A nanobody against prefoldin subunit alpha

The site on prefoldin subunit alpha from Candidatus Pacearchaeota posed a problem of mixed chemistry. Its helices displayed leucine, isoleucine and valine among charged and amide side chains, and a loop offered backbone groups for hydrogen bonding. A binder had to cover the greasy patches without leaving their polar neighbours buried and unpaired.

Target sequence: MKEKNEIDAEKIFQLKLFEKRINELQQQIQVIEEKINEIEYLKNGLDEIENSNDKEILSQIGPGIFVKTKLIENKKVFVDIGSKNICEKSIEEAKEFLTRQIKKIRDVREELVEEIEKIIKNLQEGKF

Starting nanobody: EVQLVESGGGLVQAGGSLRLSCVASGITLNRYENAWYRQPPGNERDWVATIKGDDTSPADSVKGRFTVSRDNAKNTLYLQMNSLEPEDTATYYCWDDLLMIWGQGTLVTVSS

Folding the sequences together gives this model.
């Protein structure tokens, strides 16, 4: 009786740990999916810059405050991507870099999903 | 949501040591590549050291003095700085390559 109650309490504790871990993994997946959307939106913005033909644009300088600017250069951008100082890239090079970044992020997402699947399998087996 | 938070900076005498920490929340640091950068006062941001998997690569200027490491259980990136010189004075930043994000930085001041 006492030994069974201790085993039941241990099972409940383990279930709570697994639930917490799954929630953490799901939150990480959500962050990663939002990053993918952000990067895809950025790629679309690069196309708009390339097509701007010296047009005036509104540039945000703070929350809700914009200034009118004119593009000086619409064939190259400067990218802050780690490992080195800010790098100048053509629009096409920047898009290729962002596409590779999306691939890395999708691979991490797949690993997180696989981890969730392993936890669920362990929960199912531990309920024998 | 996702944040990188550096700590461990401060004032230290030349020849001394410091260990910087970068704690990640909302993401796991061990997925790909992390790095330390620094920005000396009035200068551009410079690369310090990178860790990718188990492989580390220090910049020539800090090779043999600084060591980058990662503790996956604590989701924390470290920079061990030994034999500090006044030229090492800078704000040190943590970088995550996967999400392309920076931390807020921690100031290291090395006095003579």
């Amino acid at each position: 009786m006492k030994e069974k109650n201790e085993i039941d309490a241990e099972k409940i504790f383990q279930l709570k740990l697994f639930e917490k871990r799954i929630n953490e993994l799901q939150q990480q997946i959500q962050v990663i999916e939002e990053k993918i959307n952000e990067i895809e939106y950025l790629k679309n913005g690069l196309d708009e810059i390339e097509n701007s033909n010296d047009k005036e644009i509104l540039s945000q300088i703070g929350p809700g405050i914009f200034v009118k600017t004119k593009l000086i250069e619409n064939k190259k951008v400067f990218v802050d991507i780690g490992s080195k100082n800010i790098c100048e890239k053509s629009i096409e090079e920047a898009k290729e870099f962002l596409t590779r970044q999306i691939k890395k992020i999708r691979d991490v997402r797949e690993e997180l999903v696989e981890e969730i699947e392993k936890i669920i399998k362990n929960l199912q087996e531990g309920k024998f | 949501e996702v944040q990188l938070v550096e700590s461990g900076g401060g004032l230290v005498q030349a020849g001394g040591s410091l260990r910087l920490s970068c704690v990640a929340s909302g993401i796991t640091l061990n997925r790909y590549e992390n790095a330390w950068y620094r920005q000396p006062p009035g200068n551009e941001r410079d690369w310090v050291a990178t860790i990718k998997g188990d492989d580390t690569s220090p910049a020539d200027s800090v090779k043999g003095r600084f060591t980058v490491s990662r503790d996956n259980a604590k989701n924390t990136l470290y920079l061990q700085m030994n034999s500090l010189e006044p030229e090492d004075t800078a704000t040190y930043y943590c970088w995550d390559d996967l999400l392309m994000i920076w931390g807020q930085g921690t100031l290291v001041t090395v006095s003579s």

The structures and binding effects described here, however plausible, were computed and not measured. Residues were numbered sequentially along each chain, without an antibody numbering scheme. Each candidate was made by mutating the template, the best nanobody up to that point.

The first candidate carried L98D in CDR3. The binder's Leu98 lay against target Lys104, Ile105 and Val108 and made a backbone hydrogen bond to Gln101. Computed against the template, the mutation was strongly negative for binding. No reliable pose emerged, probably because burying a carboxylate on this nonpolar patch cost too much.

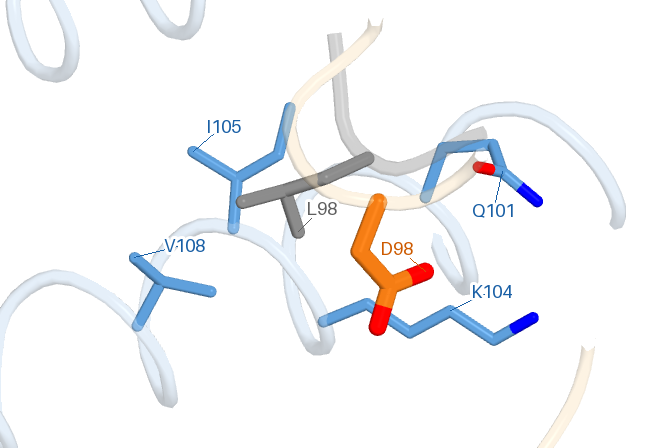
L98D beside target Gln101, Lys104, Ile105 and Val108, with the old side chain gray, the new one orange and target residues blue. The close-ups each come from a single predicted structure, whose polar contacts are dashed; some don't hold up in repeat predictions, and the text doesn't count them.

L98V+I101F changed the same leucine along with binder Ile101, which only grazed target Lys35. With both mutations made, the nanobody was predicted to bind worse. Val98 kept target Ile105 and Val108 but lost Lys104 and Gln101, while Phe101 found no lasting partner. Valine's shorter reach may have mattered, though the two effects were not separated.

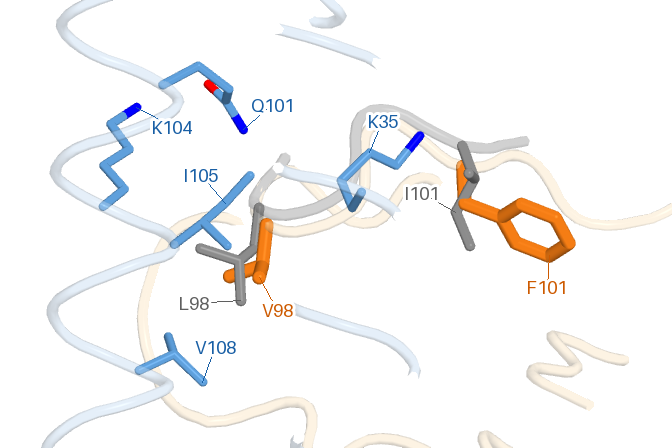
L98V+I101F with target Lys35, Gln101, Lys104, Ile105 and Val108.

Y32F+L98N placed an amide at the leucine's patch and removed the hydroxyl of Tyr32, a CDR1 residue without stable target contacts. On evaluation, the pair hurt predicted binding. The complex could not be modelled with confidence, so contacts could not show which mutation was responsible.

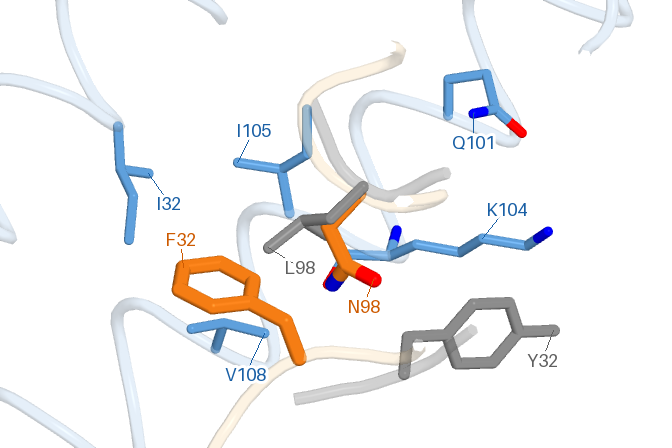
Y32F+L98N with target Ile32, Gln101, Lys104, Ile105 and Val108.

Y32F alone changed only that unengaged tyrosine. Predicted binding stayed about level, and the template was kept. Phe32 rested against target Lys104, a contact that apparently added little.

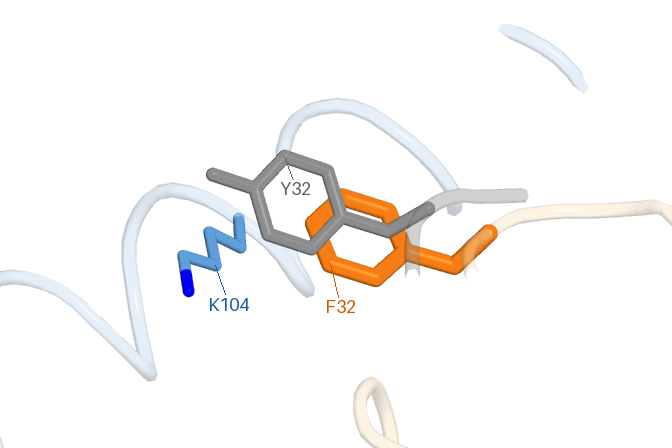
Y32F beside target Lys104.

L98N alone replaced the leucine that covered target Lys104, Ile105 and Val108. It disfavored binding in the model and left the pose uncertain. Asparagine is close to leucine in size, so polarity was the likely trouble, and this mutation could account for the earlier result with Y32F+L98N.

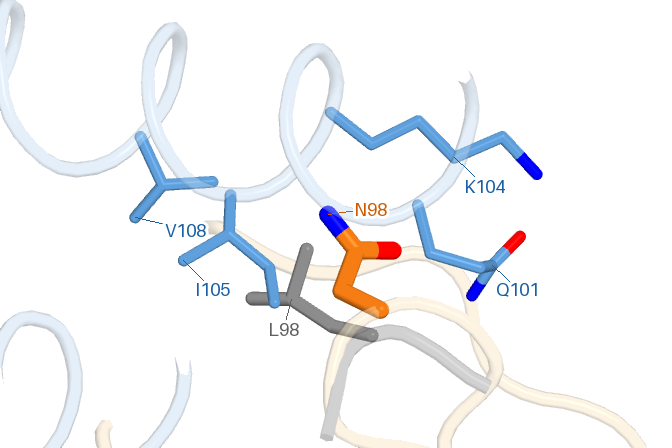
L98N with target Gln101, Lys104, Ile105 and Val108.

D97T replaced a CDR3 aspartate that formed a salt bridge with target Lys104 and a backbone hydrogen bond to Gln101. The change decreased predicted affinity. Thr97 preserved the backbone bond but lost the salt bridge, suggesting that the negative charge itself was useful.

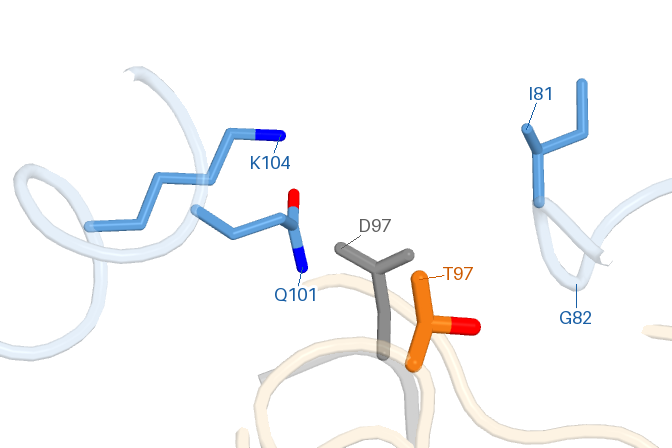
D97T with target Ile81, Gly82, Gln101 and Lys104.

L98F put an aromatic ring where the leucine had met target Gln101, Lys104, Ile105 and Val108. The computed comparison with the template was negative for binding. Phe98 held Ile105 and Val108 and reached target Ile32, but lost Gln101 and Lys104. The salt bridge from binder Arg31 to target Glu115 also disappeared. The larger ring may have shifted the interface, implying that shape mattered alongside hydrophobicity.

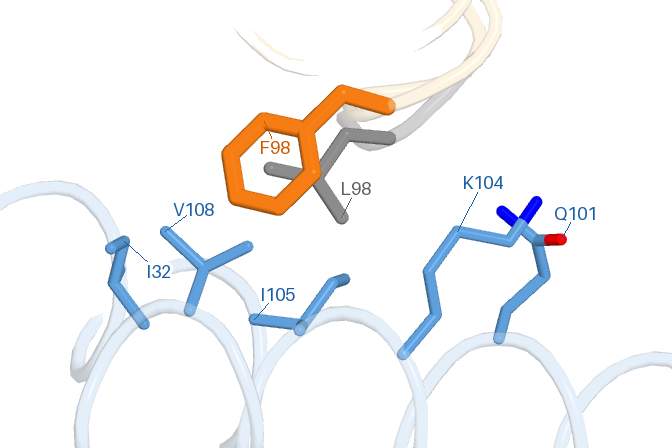
L98F with target Ile32, Gln101, Lys104, Ile105 and Val108.

L99S altered the next CDR3 leucine, which leaned on target Lys35 and made a backbone hydrogen bond to it. With serine there, the nanobody was expected to bind far worse. No dependable pose was found. A small polar side chain probably could not cover the hydrocarbon stem of the lysine.

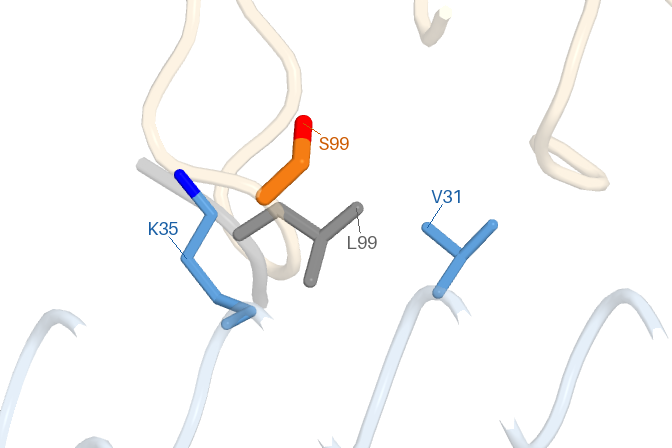
L99S beside target Val31 and Lys35.

D97N+L99W neutralized the partner of target Lys104 and enlarged the residue lying on target Lys35. The combination hurt modelled binding badly and gave no trustworthy complex. A lost salt bridge, crowding by the indole, or both could have been the cause.

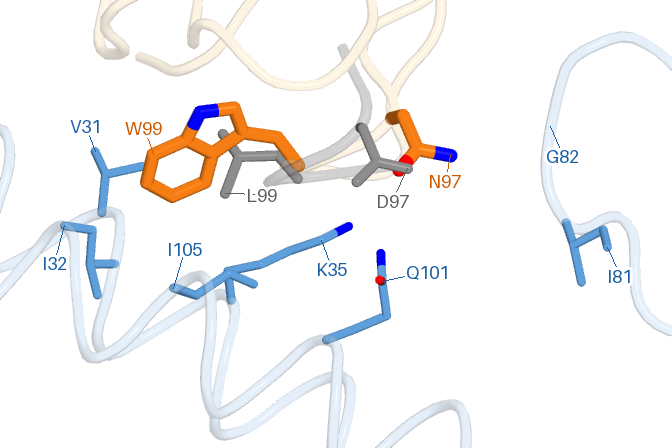
D97N+L99W with target residues including Val31, Lys35, Gln101 and Ile105.

T28S removed a methyl group from the CDR1 threonine that hydrogen-bonded to target Gln28. Predicted binding rose, and this candidate became the template. The binder's Ser28 only brushed Gln28, so the contacts did not explain the gain.

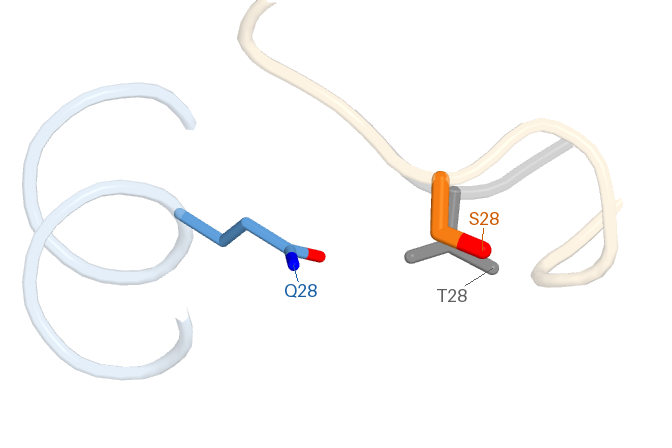
T28S beside target Gln28.

Y32F was made on the new template, where binder Tyr32 lay against target Lys104. Its influence on predicted binding was roughly neutral, and it was not carried forward. Phe32 touched target Val108 instead, perhaps trading one modest contact for another.

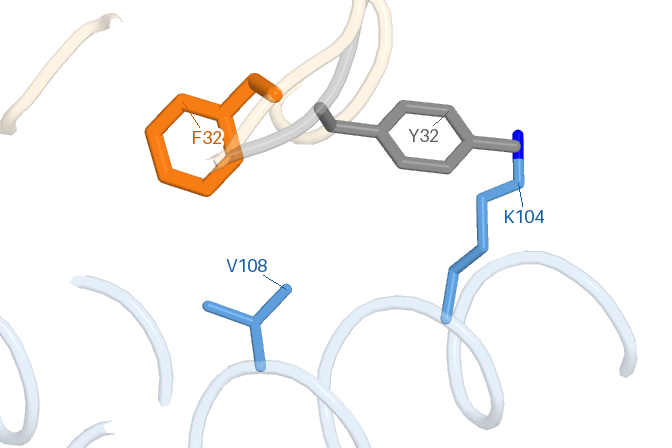
Y32F with target Lys104 and Val108.

D97R+L99P replaced the aspartate paired with target Lys104 and the leucine on target Lys35. The changes sharply decreased predicted affinity, and no credible pose remained. Arginine would have set a positive charge near Lys104, while proline, which restricts the backbone and lacks an amide hydrogen, may have distorted CDR3.

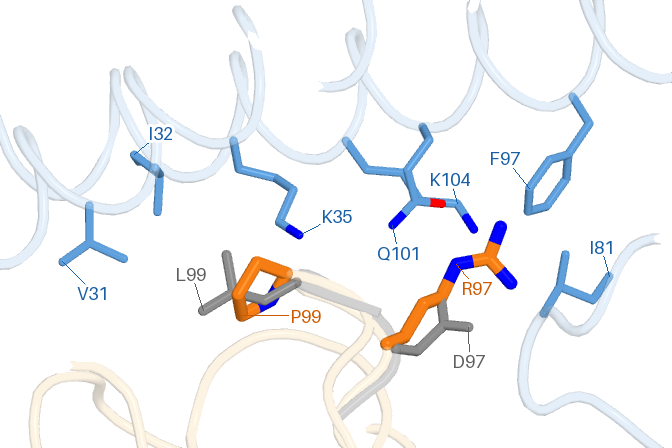
D97R+L99P laid onto the template's pose, with target residues including Lys35, Gln101 and Lys104.

G53K added a long, charged side chain in CDR2, where the glycine had no persistent target contact. The computed result was essentially flat for binding, and the template stood. Lys53 found no partner either, probably because it lay too far from the target.

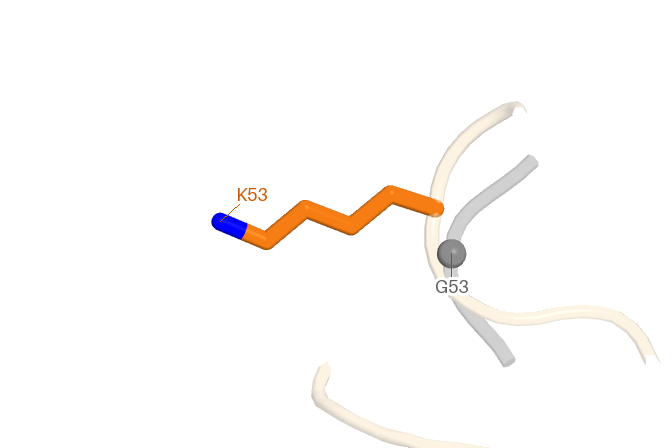
G53K, with no target residue near enough to be drawn.

L99D+I101V changed the leucine resting on target Lys35 and the isoleucine that skimmed it. With these mutations, the nanobody was predicted to bind far worse. It could not be placed reliably. Although aspartate can pair with lysine, losing the leucine's nonpolar surface plausibly outweighed any attraction. The valine's share was unknown.

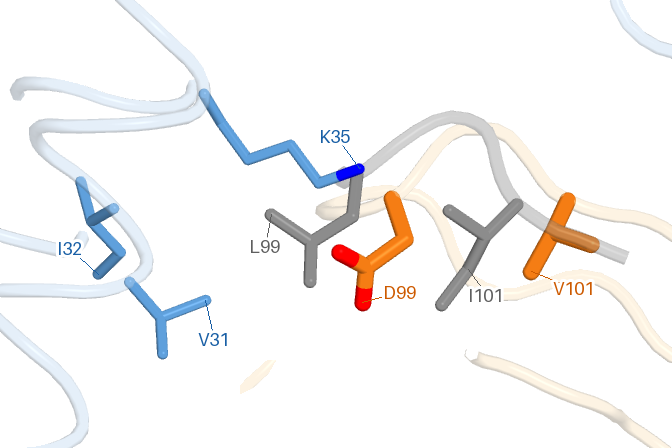
L99D+I101V with target Val31, Ile32 and Lys35.

I27F+R31Y introduced two rings into CDR1. Binder Ile27 had lightly touched target Gln28 and Ile32. Binder Arg31 had covered target Val108 and Leu112 and formed a salt bridge with Glu115, while sitting near target Arg21. The pair helped predicted binding and joined T28S in the template. Tyr31 hydrogen-bonded to both Arg21 and Glu115, kept Val108 and Leu112, and added target Leu25. Phe27 merely grazed target Val31, and binder Tyr32 left target Lys104. Relief of charge repulsion and broader packing by Tyr31 offered a plausible explanation, although neither mutation was tested alone.

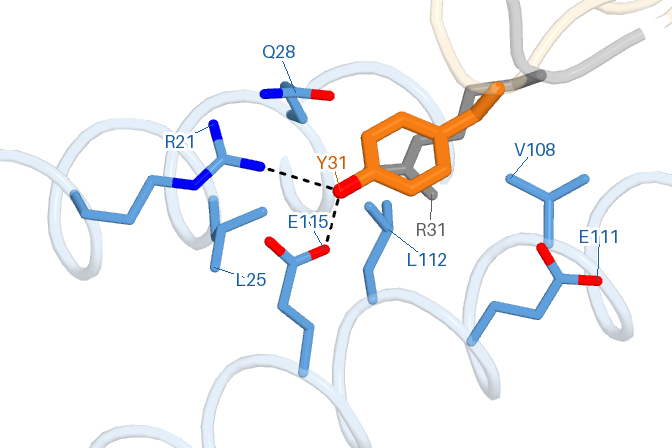
R31Y with target residues including Arg21, Leu25, Val108, Leu112 and Glu115.

Y31H+D97Y replaced the tyrosine linking target Arg21 and Glu115 and the aspartate paired with target Lys104. Predicted binding dropped steeply, with no convincing pose. Histidine may have been too short to reach both partners, and Tyr97 offered bulk in place of charge, but their contributions could not be told apart.

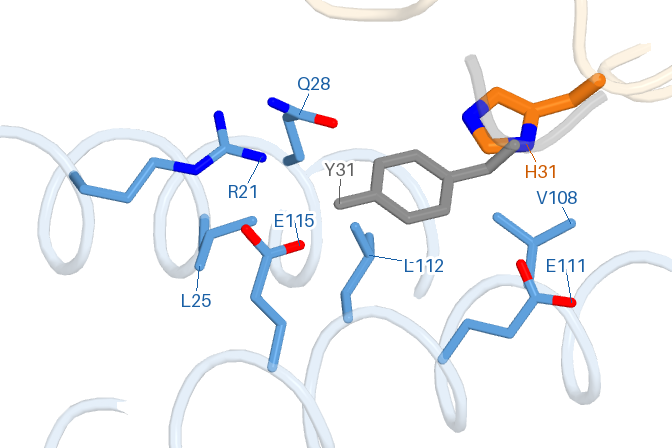
Y31H with target residues including Arg21, Leu25, Val108, Leu112 and Glu115.

Y32T+G53K changed binder Tyr32, by then only faintly touching target Ile32 and Val108, and the unengaged Gly53. Together they favored binding in the model, and both entered the template. Neither new residue held a target contact, so the interface gave no direct explanation. The earlier neutral result for G53K pointed toward Y32T, but it came from a different template.

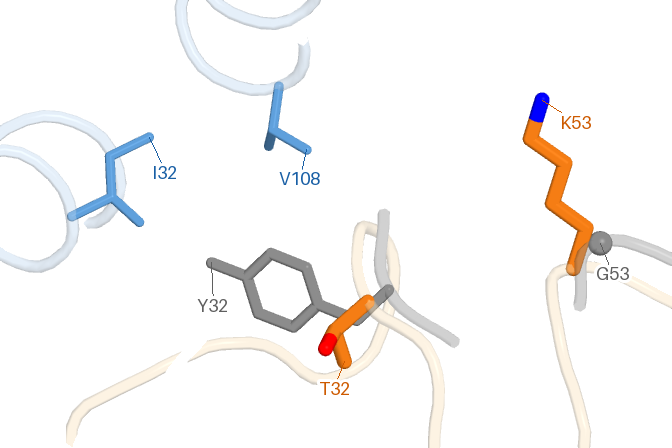
Y32T+G53K with target Ile32 and Val108.

S28E+L98D put acids at binder Ser28, which now made a backbone hydrogen bond to target Gln28, and at Leu98, still seated on target Lys104, Ile105 and Val108. The changes greatly decreased predicted affinity, and the template was retained. The pose was unresolved, as with L98D alone, so that mutation probably sufficed and the effect of S28E remained unknown.

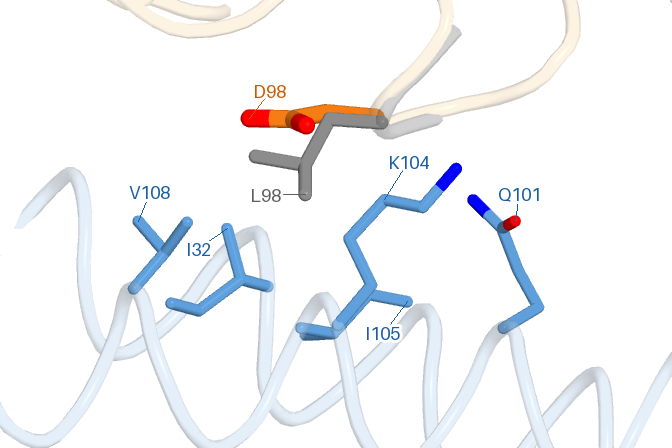
L98D laid onto the template's pose, with target Ile32, Gln101, Lys104, Ile105 and Val108.

The best design overall carried I27F+T28S+R31Y+Y32T+G53K. It was predicted to bind far better than the starting nanobody, with moderate confidence in its modelled interface.

Final sequence: EVQLVESGGGLVQAGGSLRLSCVASGFSLNYTENAWYRQPPGNERDWVATIKKDDTSPADSVKGRFTVSRDNAKNTLYLQMNSLEPEDTATYYCWDDLLMIWGQGTLVTVSS

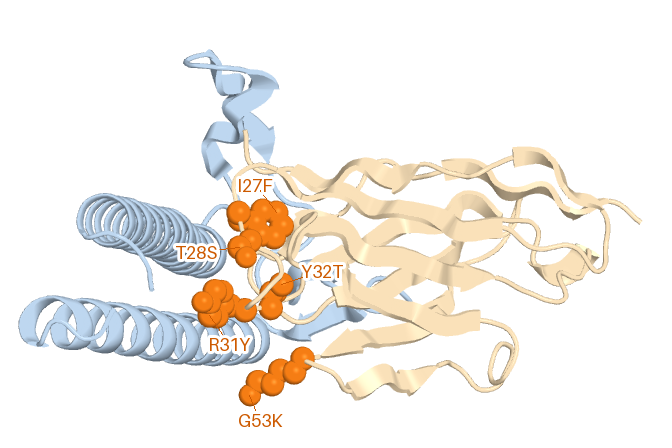
The final complex, with the target pale blue, the binder pale orange and side chains that differ from the start as orange spheres.

The predictions favored keeping the CDR3 core: a negative charge at binder position 97 for target Lys104, leucine at 98 for the patch around target Ile105 and Val108, and leucine at 99 against target Val31 and Lys35. In CDR1 they favored Ser28 and, introduced alongside Phe27, a tyrosine at 31 whose ring covered nonpolar residues while it hydrogen-bonded to target Arg21 and Glu115. The binder's Thr32 and Lys53 were favored as a pair despite making no steady contact.

Other interface positions were never varied. Binder Met100 lay against target Ile39, Phe97 and Gln101, while binder Tyr37, Glu44, Arg45, Trp95 and Trp102 met the target loop spanning Asp80 to Asn85. The predictions argued against removing the charge at 97 and against charged, polar or aromatic residues at 98, where valine also fared worse in a double mutant. Every candidate that replaced Leu99 was predicted to bind far worse.